# Fitting a helical minibinder to a VOC family protein

The starting design was a 75-residue minibinder that laid three helices against the strands and loops of its target, a VOC family protein from Micrococcaceae. All structures and binding outcomes here were computed, and none was measured.

Target sequence: MGGVVHFEIPADDEDRARNFYHSNFGWSFQVIPESEYSLAQTSGQQPGSADAPPTSINGGIYRRNAGLNSVVVTIEVADIDAALQSINDSGGSTLRGKMEVPGSGWNAYFTDPEGNVIGLWQNAGPGGS

Starting binder: DDEDDEELRRAFRRLEEEFRRVVRELRDDPDPDNPFARAIRAMEGDPEALERFLAPYLVGAQHTLWARFEERRRR

Structure prediction before any mutation:
Amino acid sequence: MGGVVHFEIPADDEDRARNFYHSNFGWSFQVIPESEYSLAQTSGQQPGSADAPPTSINGGIYRRNAGLNSVVVTIEVADIDAALQSINDSGGSTLRGKMEVPGSGWNAYFTDPEGNVIGLWQNAGPGGS
Amino acid sequence: DDEDDEELRRAFRRLEEEFRRVVRELRDDPDPDNPFARAIRAMEGDPEALERFLAPYLVGAQHTLWARFEERRRR
Repeated sequence: MGGVVHFEIPADDEDRARNFYHSNFGWSFQVIPESEYSLAQTSGQQPGSADAPPTSINGGIYRRNAGLNSVVVTIEVADIDAALQSINDSGGSTLRGKMEVPGSGWNAYFTDPEGNVIGLWQNAGPGGS
Repeated sequence: DDEDDEELRRAFRRLEEEFRRVVRELRDDPDPDNPFARAIRAMEGDPEALERFLAPYLVGAQHTLWARFEERRRR
């Protein structure tokens, strides 16, 4: 019902972090010049390729800030409203409510009962509205 | 409240424009070894697959922008 589809890794020195993951694990990066964010591709194989390992996920490296300072995983769900309700009923809390990503879907963020920040993603689905 | 929402929407639009510019530049990158350029080109015939590939990245960048906006708002 909900798998991890993305991750975010914080860094104080983004160049150092990129070099670390490239050197040790072969990750590739694209810097978004004005955003303090690096896109990470963890496999050299293309998404949707028959050769792509099914367990690889991609992520990002972001500049650490006061509101976001930990490793964050993002869980795909069918319905963010239902997920947030269940999360709030079970000891978590909404950090940032559901927001539209035009043409792509919706996202949200919550804190779990242990205080970890976790992301949610809801895909628009085929055809998207 | 409406003014704060409008500011955030403008910031997100600017981020999305920057992100889309980077994607276009990667599409045209002559380096055959750039895995982002290869992925983008491989999906050009399938716009829905391309958006599914790109959307999680945009989401991550938007969250970091939102967190900075919320910190400023609290002051």

The binder's first helix rested Val22 against target Gln30 and Ile32. From the second, Phe36 spread across target Ser28 to Gln30 and Leu39 to Gln41. The third ran past target Trp121, His6, Tyr37 and Tyr109, and its Tyr57 hydrogen-bonded to the backbone of target Ala40.

## The first helix and the target's Arg96 to Val101 stretch

The first mutant changed phenylalanine 12 to isoleucine and leucine 58 to phenylalanine, and its predicted affinity was maintained. Binder position 12 lost its contact with target Met99, while Phe58 settled against target Val101, which leucine had only grazed. The effects may have cancelled, or both may have been small. The starting design remained the running best.

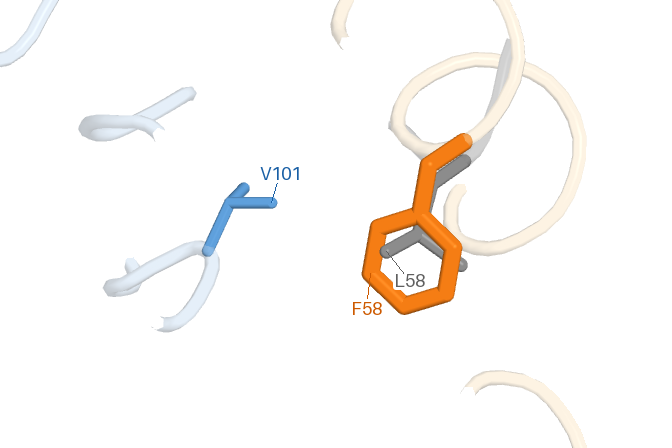
Leucine 58 to phenylalanine beside target Val101, with the old side chain in gray, the new one in orange and the target in blue. Each close-up shows one of several predicted models, with close polar atoms joined by dashes; the text counts only contacts that most of the models share.

With glutamate 18 changed to aspartate, the binder was expected to bind about as avidly as the running best. Binder Glu18 had lain against target Glu34, a like charge, whereas the shorter aspartate made no lasting contact. Any relief from repulsion may have been offset by lost packing, and the mutation was not kept.

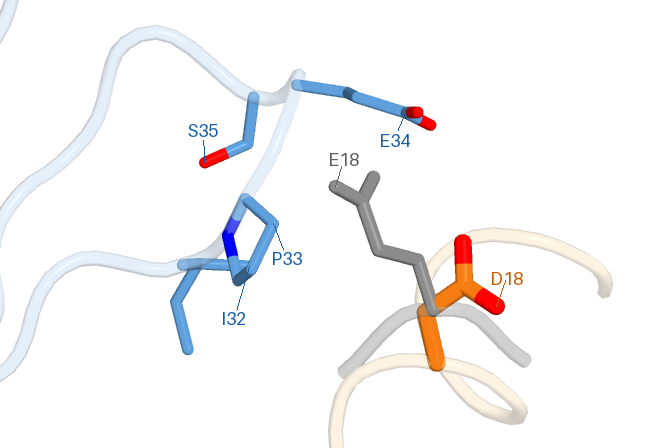
Glutamate 18 to aspartate near target Ile32, Pro33, Glu34 and Ser35.

The next mutant combined glutamine 62 to arginine with histidine 63 to glutamate; predicted binding was enhanced. Binder Gln62 had only skimmed the target, but Arg62 hydrogen-bonded to the backbone of target Glu100 and lay against Val101. Binder His63 had touched target Leu68 and Tyr109, and Glu63 kept the tyrosine while forming a salt bridge with target Arg96.

Both new polar links plausibly helped, outweighing a lost contact between binder Phe19 and target Leu39, though neither mutation was tested alone. The pair was carried forward as the running best.

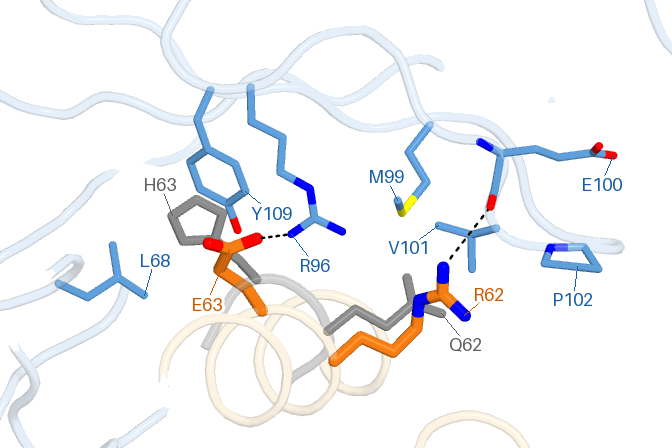
Glutamine 62 to arginine and histidine 63 to glutamate among target Leu68, Arg96, Glu100, Val101 and Tyr109.

Valine 22 to glycine seemed to hurt modelled binding. The valine had nestled against target Gln30 and Ile32, and without it the binder could not be placed reliably. Glycine removes a nonpolar side chain and tends to loosen a helix, either of which could explain the loss. Val22 stayed.

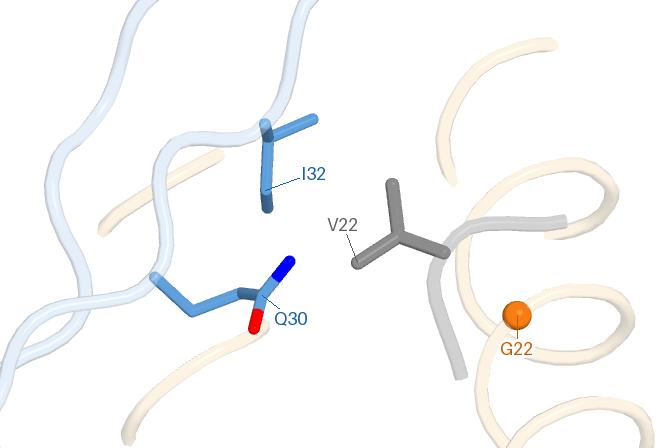
Valine 22 to glycine beside target Gln30 and Ile32.

## The second and third helices against the target's strands

Introduced into the running best, alanine 55 to glycine produced no net change in predicted binding. Gly55 only brushed target Trp121, where alanine had packed, but binder Pro56 now met that ring. Binder Phe19 and Arg62 gained target Leu39 and Met99, respectively, while binder Tyr57 lost target Asn58. These adjustments apparently balanced out, and Ala55 was retained.

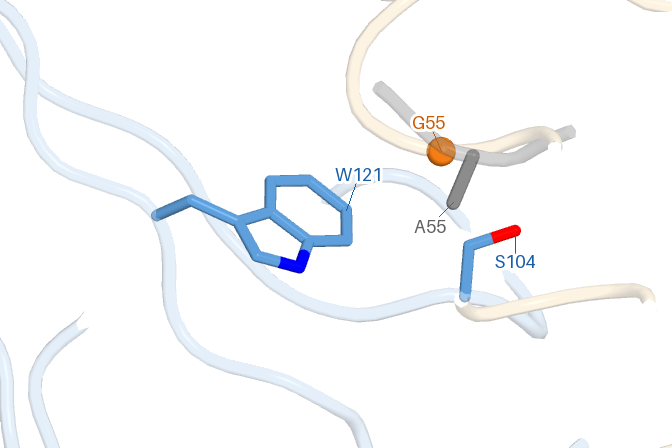
Alanine 55 to glycine beside target Ser104 and Trp121.

For the mutant pairing methionine 43 to valine with valine 59 to methionine, predicted affinity decreased sharply. Binder Met43 had leaned on target Pro47, and binder Val59 on target Val101, Asn107 and Trp121. No convincing bound arrangement emerged afterward. Lost reach at 43 or crowding at 59 could have been responsible, and the pair was dropped.

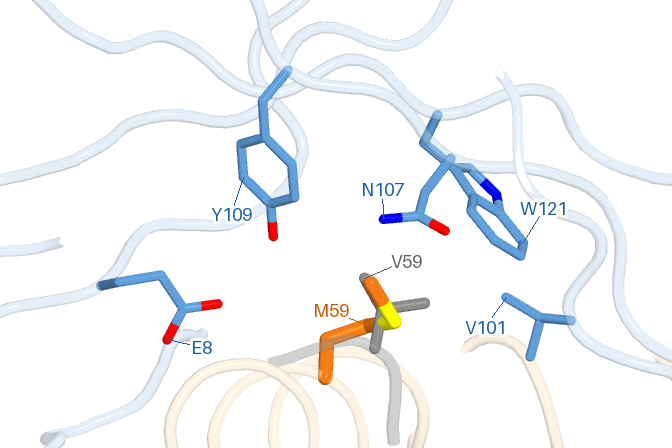
Valine 59 to methionine, overlaid on the earlier pose, among target Val101, Asn107, Tyr109 and Trp121.

A binder carrying methionine 43 to glycine and glycine 60 to serine was expected to bind far less avidly than the running best. Its position on the target was uncertain. One mutation removed the side chain that met target Pro47, while the other added one where binder Gly60 had passed close to target Glu8 and Tyr37. Either could have spoiled the fit, and neither was kept.

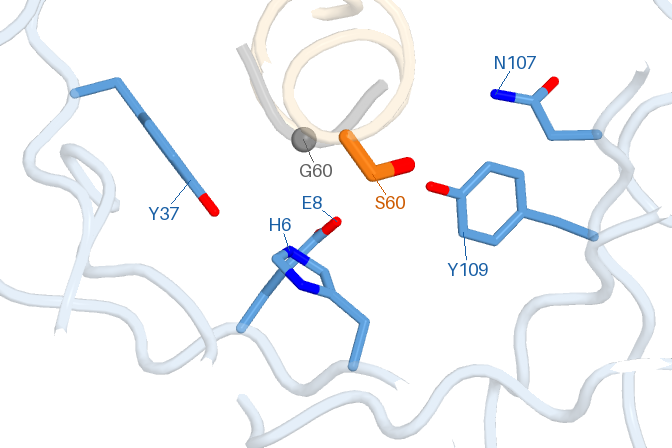
Glycine 60 to serine near target His6, Glu8, Tyr37, Asn107 and Tyr109.

Another mutant changed phenylalanine 53 to aspartate and alanine 61 to leucine; computed binding was diminished. Binder Phe53 had covered target Pro47 and binder Ala61 had sat against target Tyr37, but the mutant gave no dependable structure of the complex. A charge probably suits the proline's nonpolar ring poorly, and leucine may have been too bulky beside the tyrosine. Both were set aside.

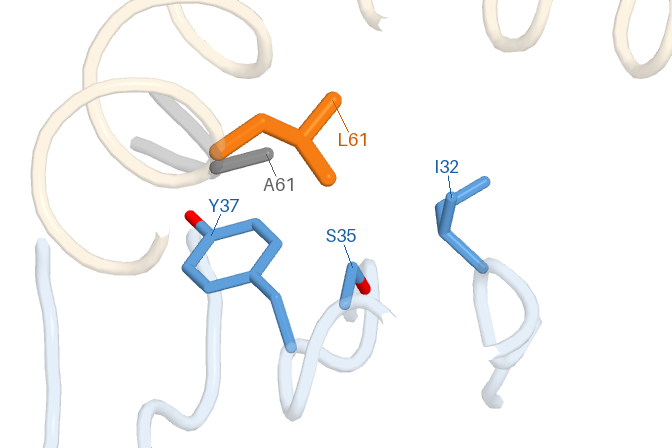
Alanine 61 to leucine beside target Ile32, Ser35 and Tyr37.

Added to the running best, glycine 60 to serine and glutamate 63 to methionine produced a large loss in predicted binding. The new contacts could not be trusted, but methionine cannot replace binder Glu63's salt bridge to target Arg96. Serine may also have crowded target Glu8 and Tyr37. The pair was discarded.

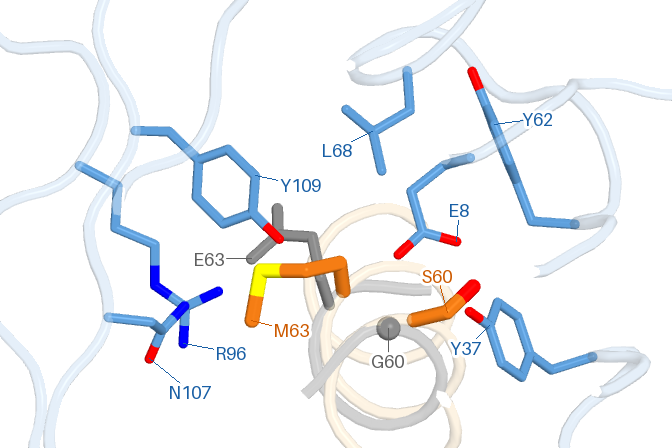
Glycine 60 to serine and glutamate 63 to methionine, overlaid on the earlier pose, near target Glu8, Tyr37, Arg96 and Tyr109.

With glycine 60 changed to glutamine alone, predicted affinity decreased. Gln60 reached target His6 and Thr74, but the binder shifted, and its Glu18, Leu26 and Ala39 came away from target Glu34, Gln30 and Pro47, respectively. Glycine, which stayed, probably let the third helix lie close enough for the other helices to seat well. New local contacts can come at a cost far away.

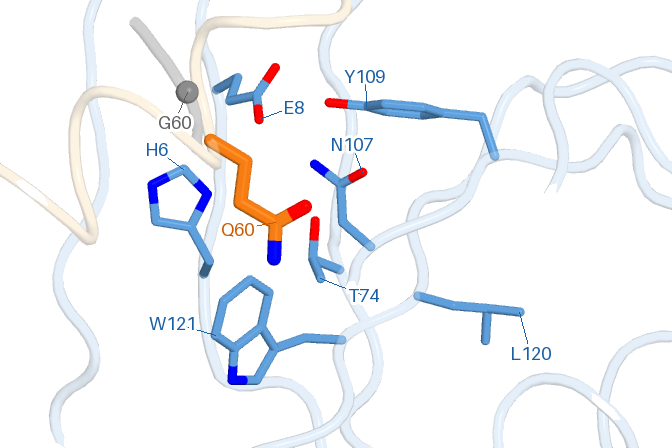
Glycine 60 to glutamine among target His6, Glu8, Thr74 and Trp121.

The binder with arginine 38 changed to threonine was predicted to bind about as avidly as the running best. Both side chains rested on target Gln46, suggesting that this contact needed neither length nor charge. Elsewhere, binder Glu63 gained packing against target Arg96, and binder Glu18 left target Glu34. The mutation was not adopted.

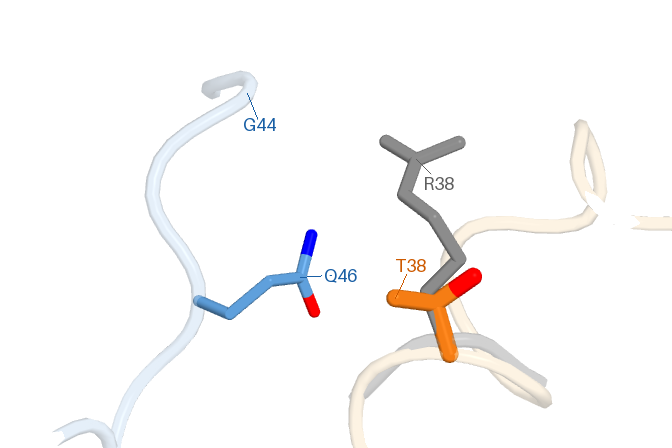
Arginine 38 to threonine beside target Gly44 and Gln46.

## Around target Tyr37 and Tyr62

One mutant joined alanine 61 to threonine with glutamate 71 to tryptophan; modelled binding was diminished. Binder Thr61 still met target Tyr37. Binder Glu71 had touched target Asn65 and Ala66 and hydrogen-bonded to the latter's backbone, whereas Trp71 lay on Ala66 and Gly67 without that bond.

Added contacts elsewhere, including binder Leu15 with target Ser35, did not compensate. The missing bond or threonine's poorer fit in a helix may have been the cost, and the running best stood.

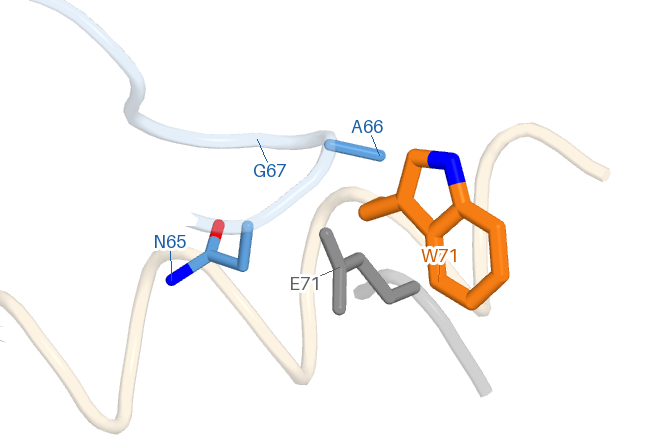
Glutamate 71 to tryptophan beside target Asn65, Ala66 and Gly67.

Arginine 52 to tyrosine together with threonine 64 to leucine seemed to hurt predicted binding badly. Binder Arg52 had lain against target Asn123, while binder Thr64 had lightly touched target Glu36, Tyr37, Tyr62 and Arg63. The mutant found no clear placement and was rejected. Leucine may have overfilled that partly polar space, though the tyrosine could also have contributed.

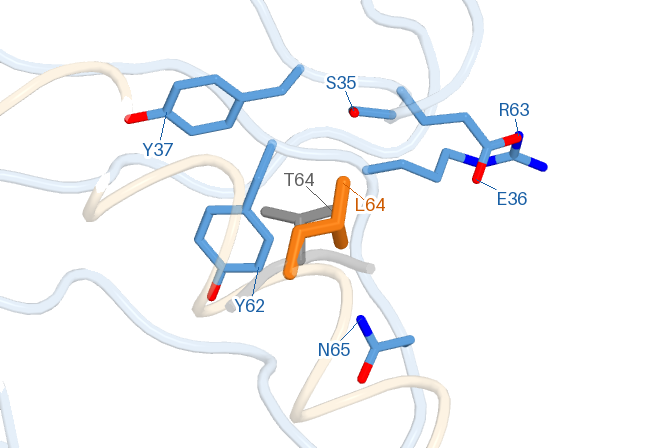
Threonine 64 to leucine among target Glu36, Tyr37, Tyr62 and Arg63.

Introduced alone, threonine 64 to phenylalanine produced a large loss in computed binding. Again the binder could not be positioned with confidence, and here a single mutation was responsible. Threonine's light contacts probably marked a tight space with no room for a ring, so its small size looked useful. Thr64 stayed.

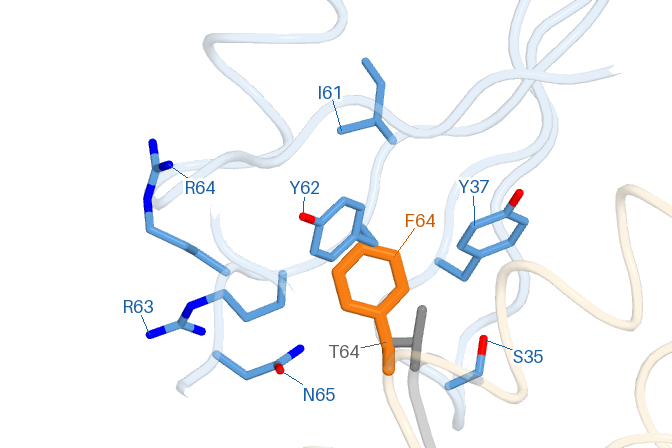
Threonine 64 to phenylalanine, overlaid on the earlier pose, near target Tyr37, Tyr62, Arg63 and Asn65.

## Along the third helix, by target Trp121, Tyr109 and Ser104

When valine 59 was changed to alanine, predicted affinity increased greatly. Valine had touched target Val101, Asn107 and Trp121, and alanine kept only the tryptophan. Farther away, binder Phe19 regained target Leu39, binder Glu48 reached target Pro126, and binder Glu18 traded the like-charged target Glu34 for Pro33.

The smaller, helix-friendly residue may have let the whole binder settle more comfortably, which would also fit the poor showing of the pair containing Met59. Ala59 joined the running best.

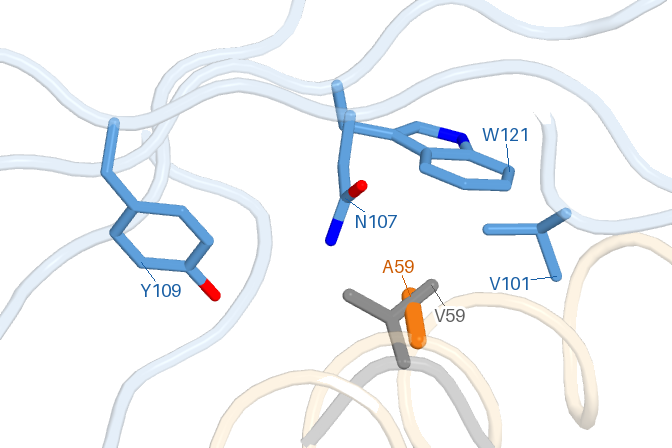
Valine 59 to alanine among target Val101, Asn107, Tyr109 and Trp121.

The binder with alanine 61 changed to phenylalanine and glutamate 63 to serine was expected to bind far less avidly than the running best. Phe61 extended beyond target Tyr37 to Ile32 and Ser35, and Ser63 hydrogen-bonded to target Asn107 and Tyr109. However, the salt bridge to target Arg96 vanished, and binder Glu18, Phe19 and Glu48 lost target Pro33, Ile32 and Pro126, respectively. The ring may have displaced the first helix, or the missing charge may have mattered more. Neither mutation was kept.

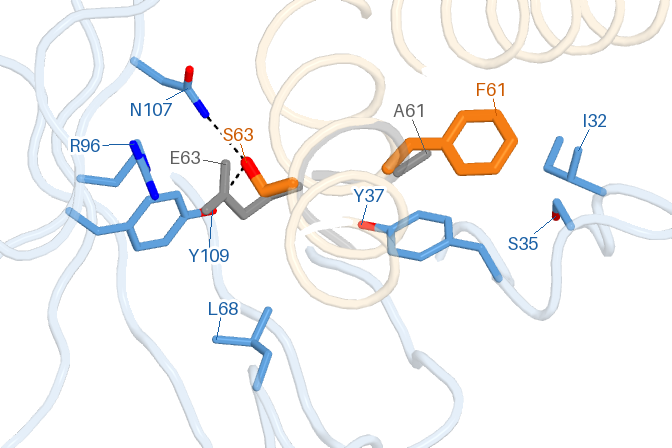
Alanine 61 to phenylalanine and glutamate 63 to serine near target Ile32, Tyr37, Arg96, Asn107 and Tyr109.

The next mutant changed glutamate 51 to histidine; predicted binding was enhanced. Glutamate had touched and hydrogen-bonded to target Ser104. Histidine bonded to target Asn123 and the backbones of Ser104 and Gly125, while resting against Ser104, Gly125 and Pro126. The binder's own Pro47 also met target Pro126. A compact ring that can both donate and accept hydrogen bonds seemed well suited to this loop, and His51 was carried forward.

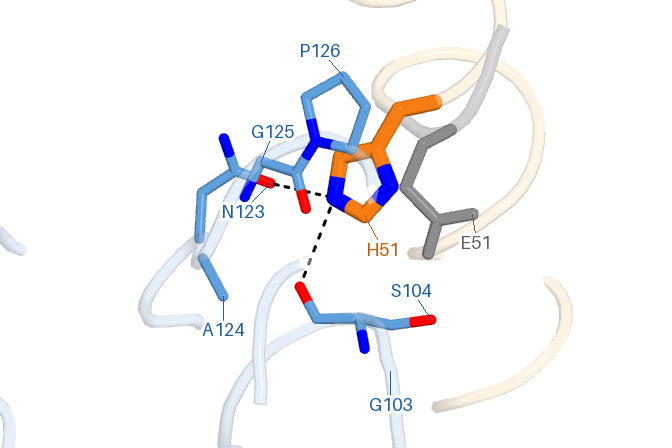
Glutamate 51 to histidine beside target Ser104, Asn123, Gly125 and Pro126.

## The whole interface

The best design overall carried glutamate 51 to histidine, valine 59 to alanine, glutamine 62 to arginine and histidine 63 to glutamate. It was predicted to bind far better than the start, with a confidently modelled interface.

Final binder: DDEDDEELRRAFRRLEEEFRRVVRELRDDPDPDNPFARAIRAMEGDPEALHRFLAPYLAGARETLWARFEERRRR

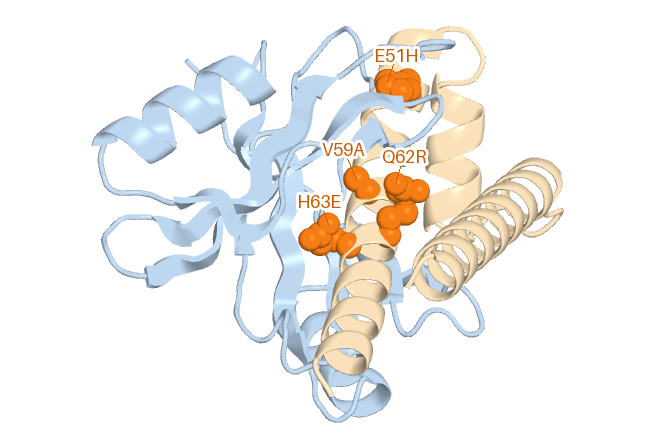
The final complex, with the target in pale blue, the binder in pale orange and the side chains that differ from the start as orange spheres.

The predictions favored a nonpolar footing on the first two helices, with binder Val22 against target Gln30 and Ile32. Binder Met43, joined by Phe53 from the third helix, covered target Pro47, although both were only changed in pairs. The binder's aromatic Phe36 and Tyr57 made broad contacts but were never varied, while positions 12, 18, 38, 55 and 58 tolerated the substitutions tried.

They also favored polar side chains with specific partners: histidine at binder 51 for target Ser104 and the Asn123 loop, and the combination of arginine at 62 for the target's Glu100 backbone with glutamate at 63 for its Arg96.

Above all, the predictions favored small residues where the third helix faced the target: alanine at 59, glycine at 60, threonine at 64 and, judging from paired mutations only, alanine at 61. They argued against adding bulk along that face, stripping the side chain from 22 and, less directly, giving up the negative charge at 63.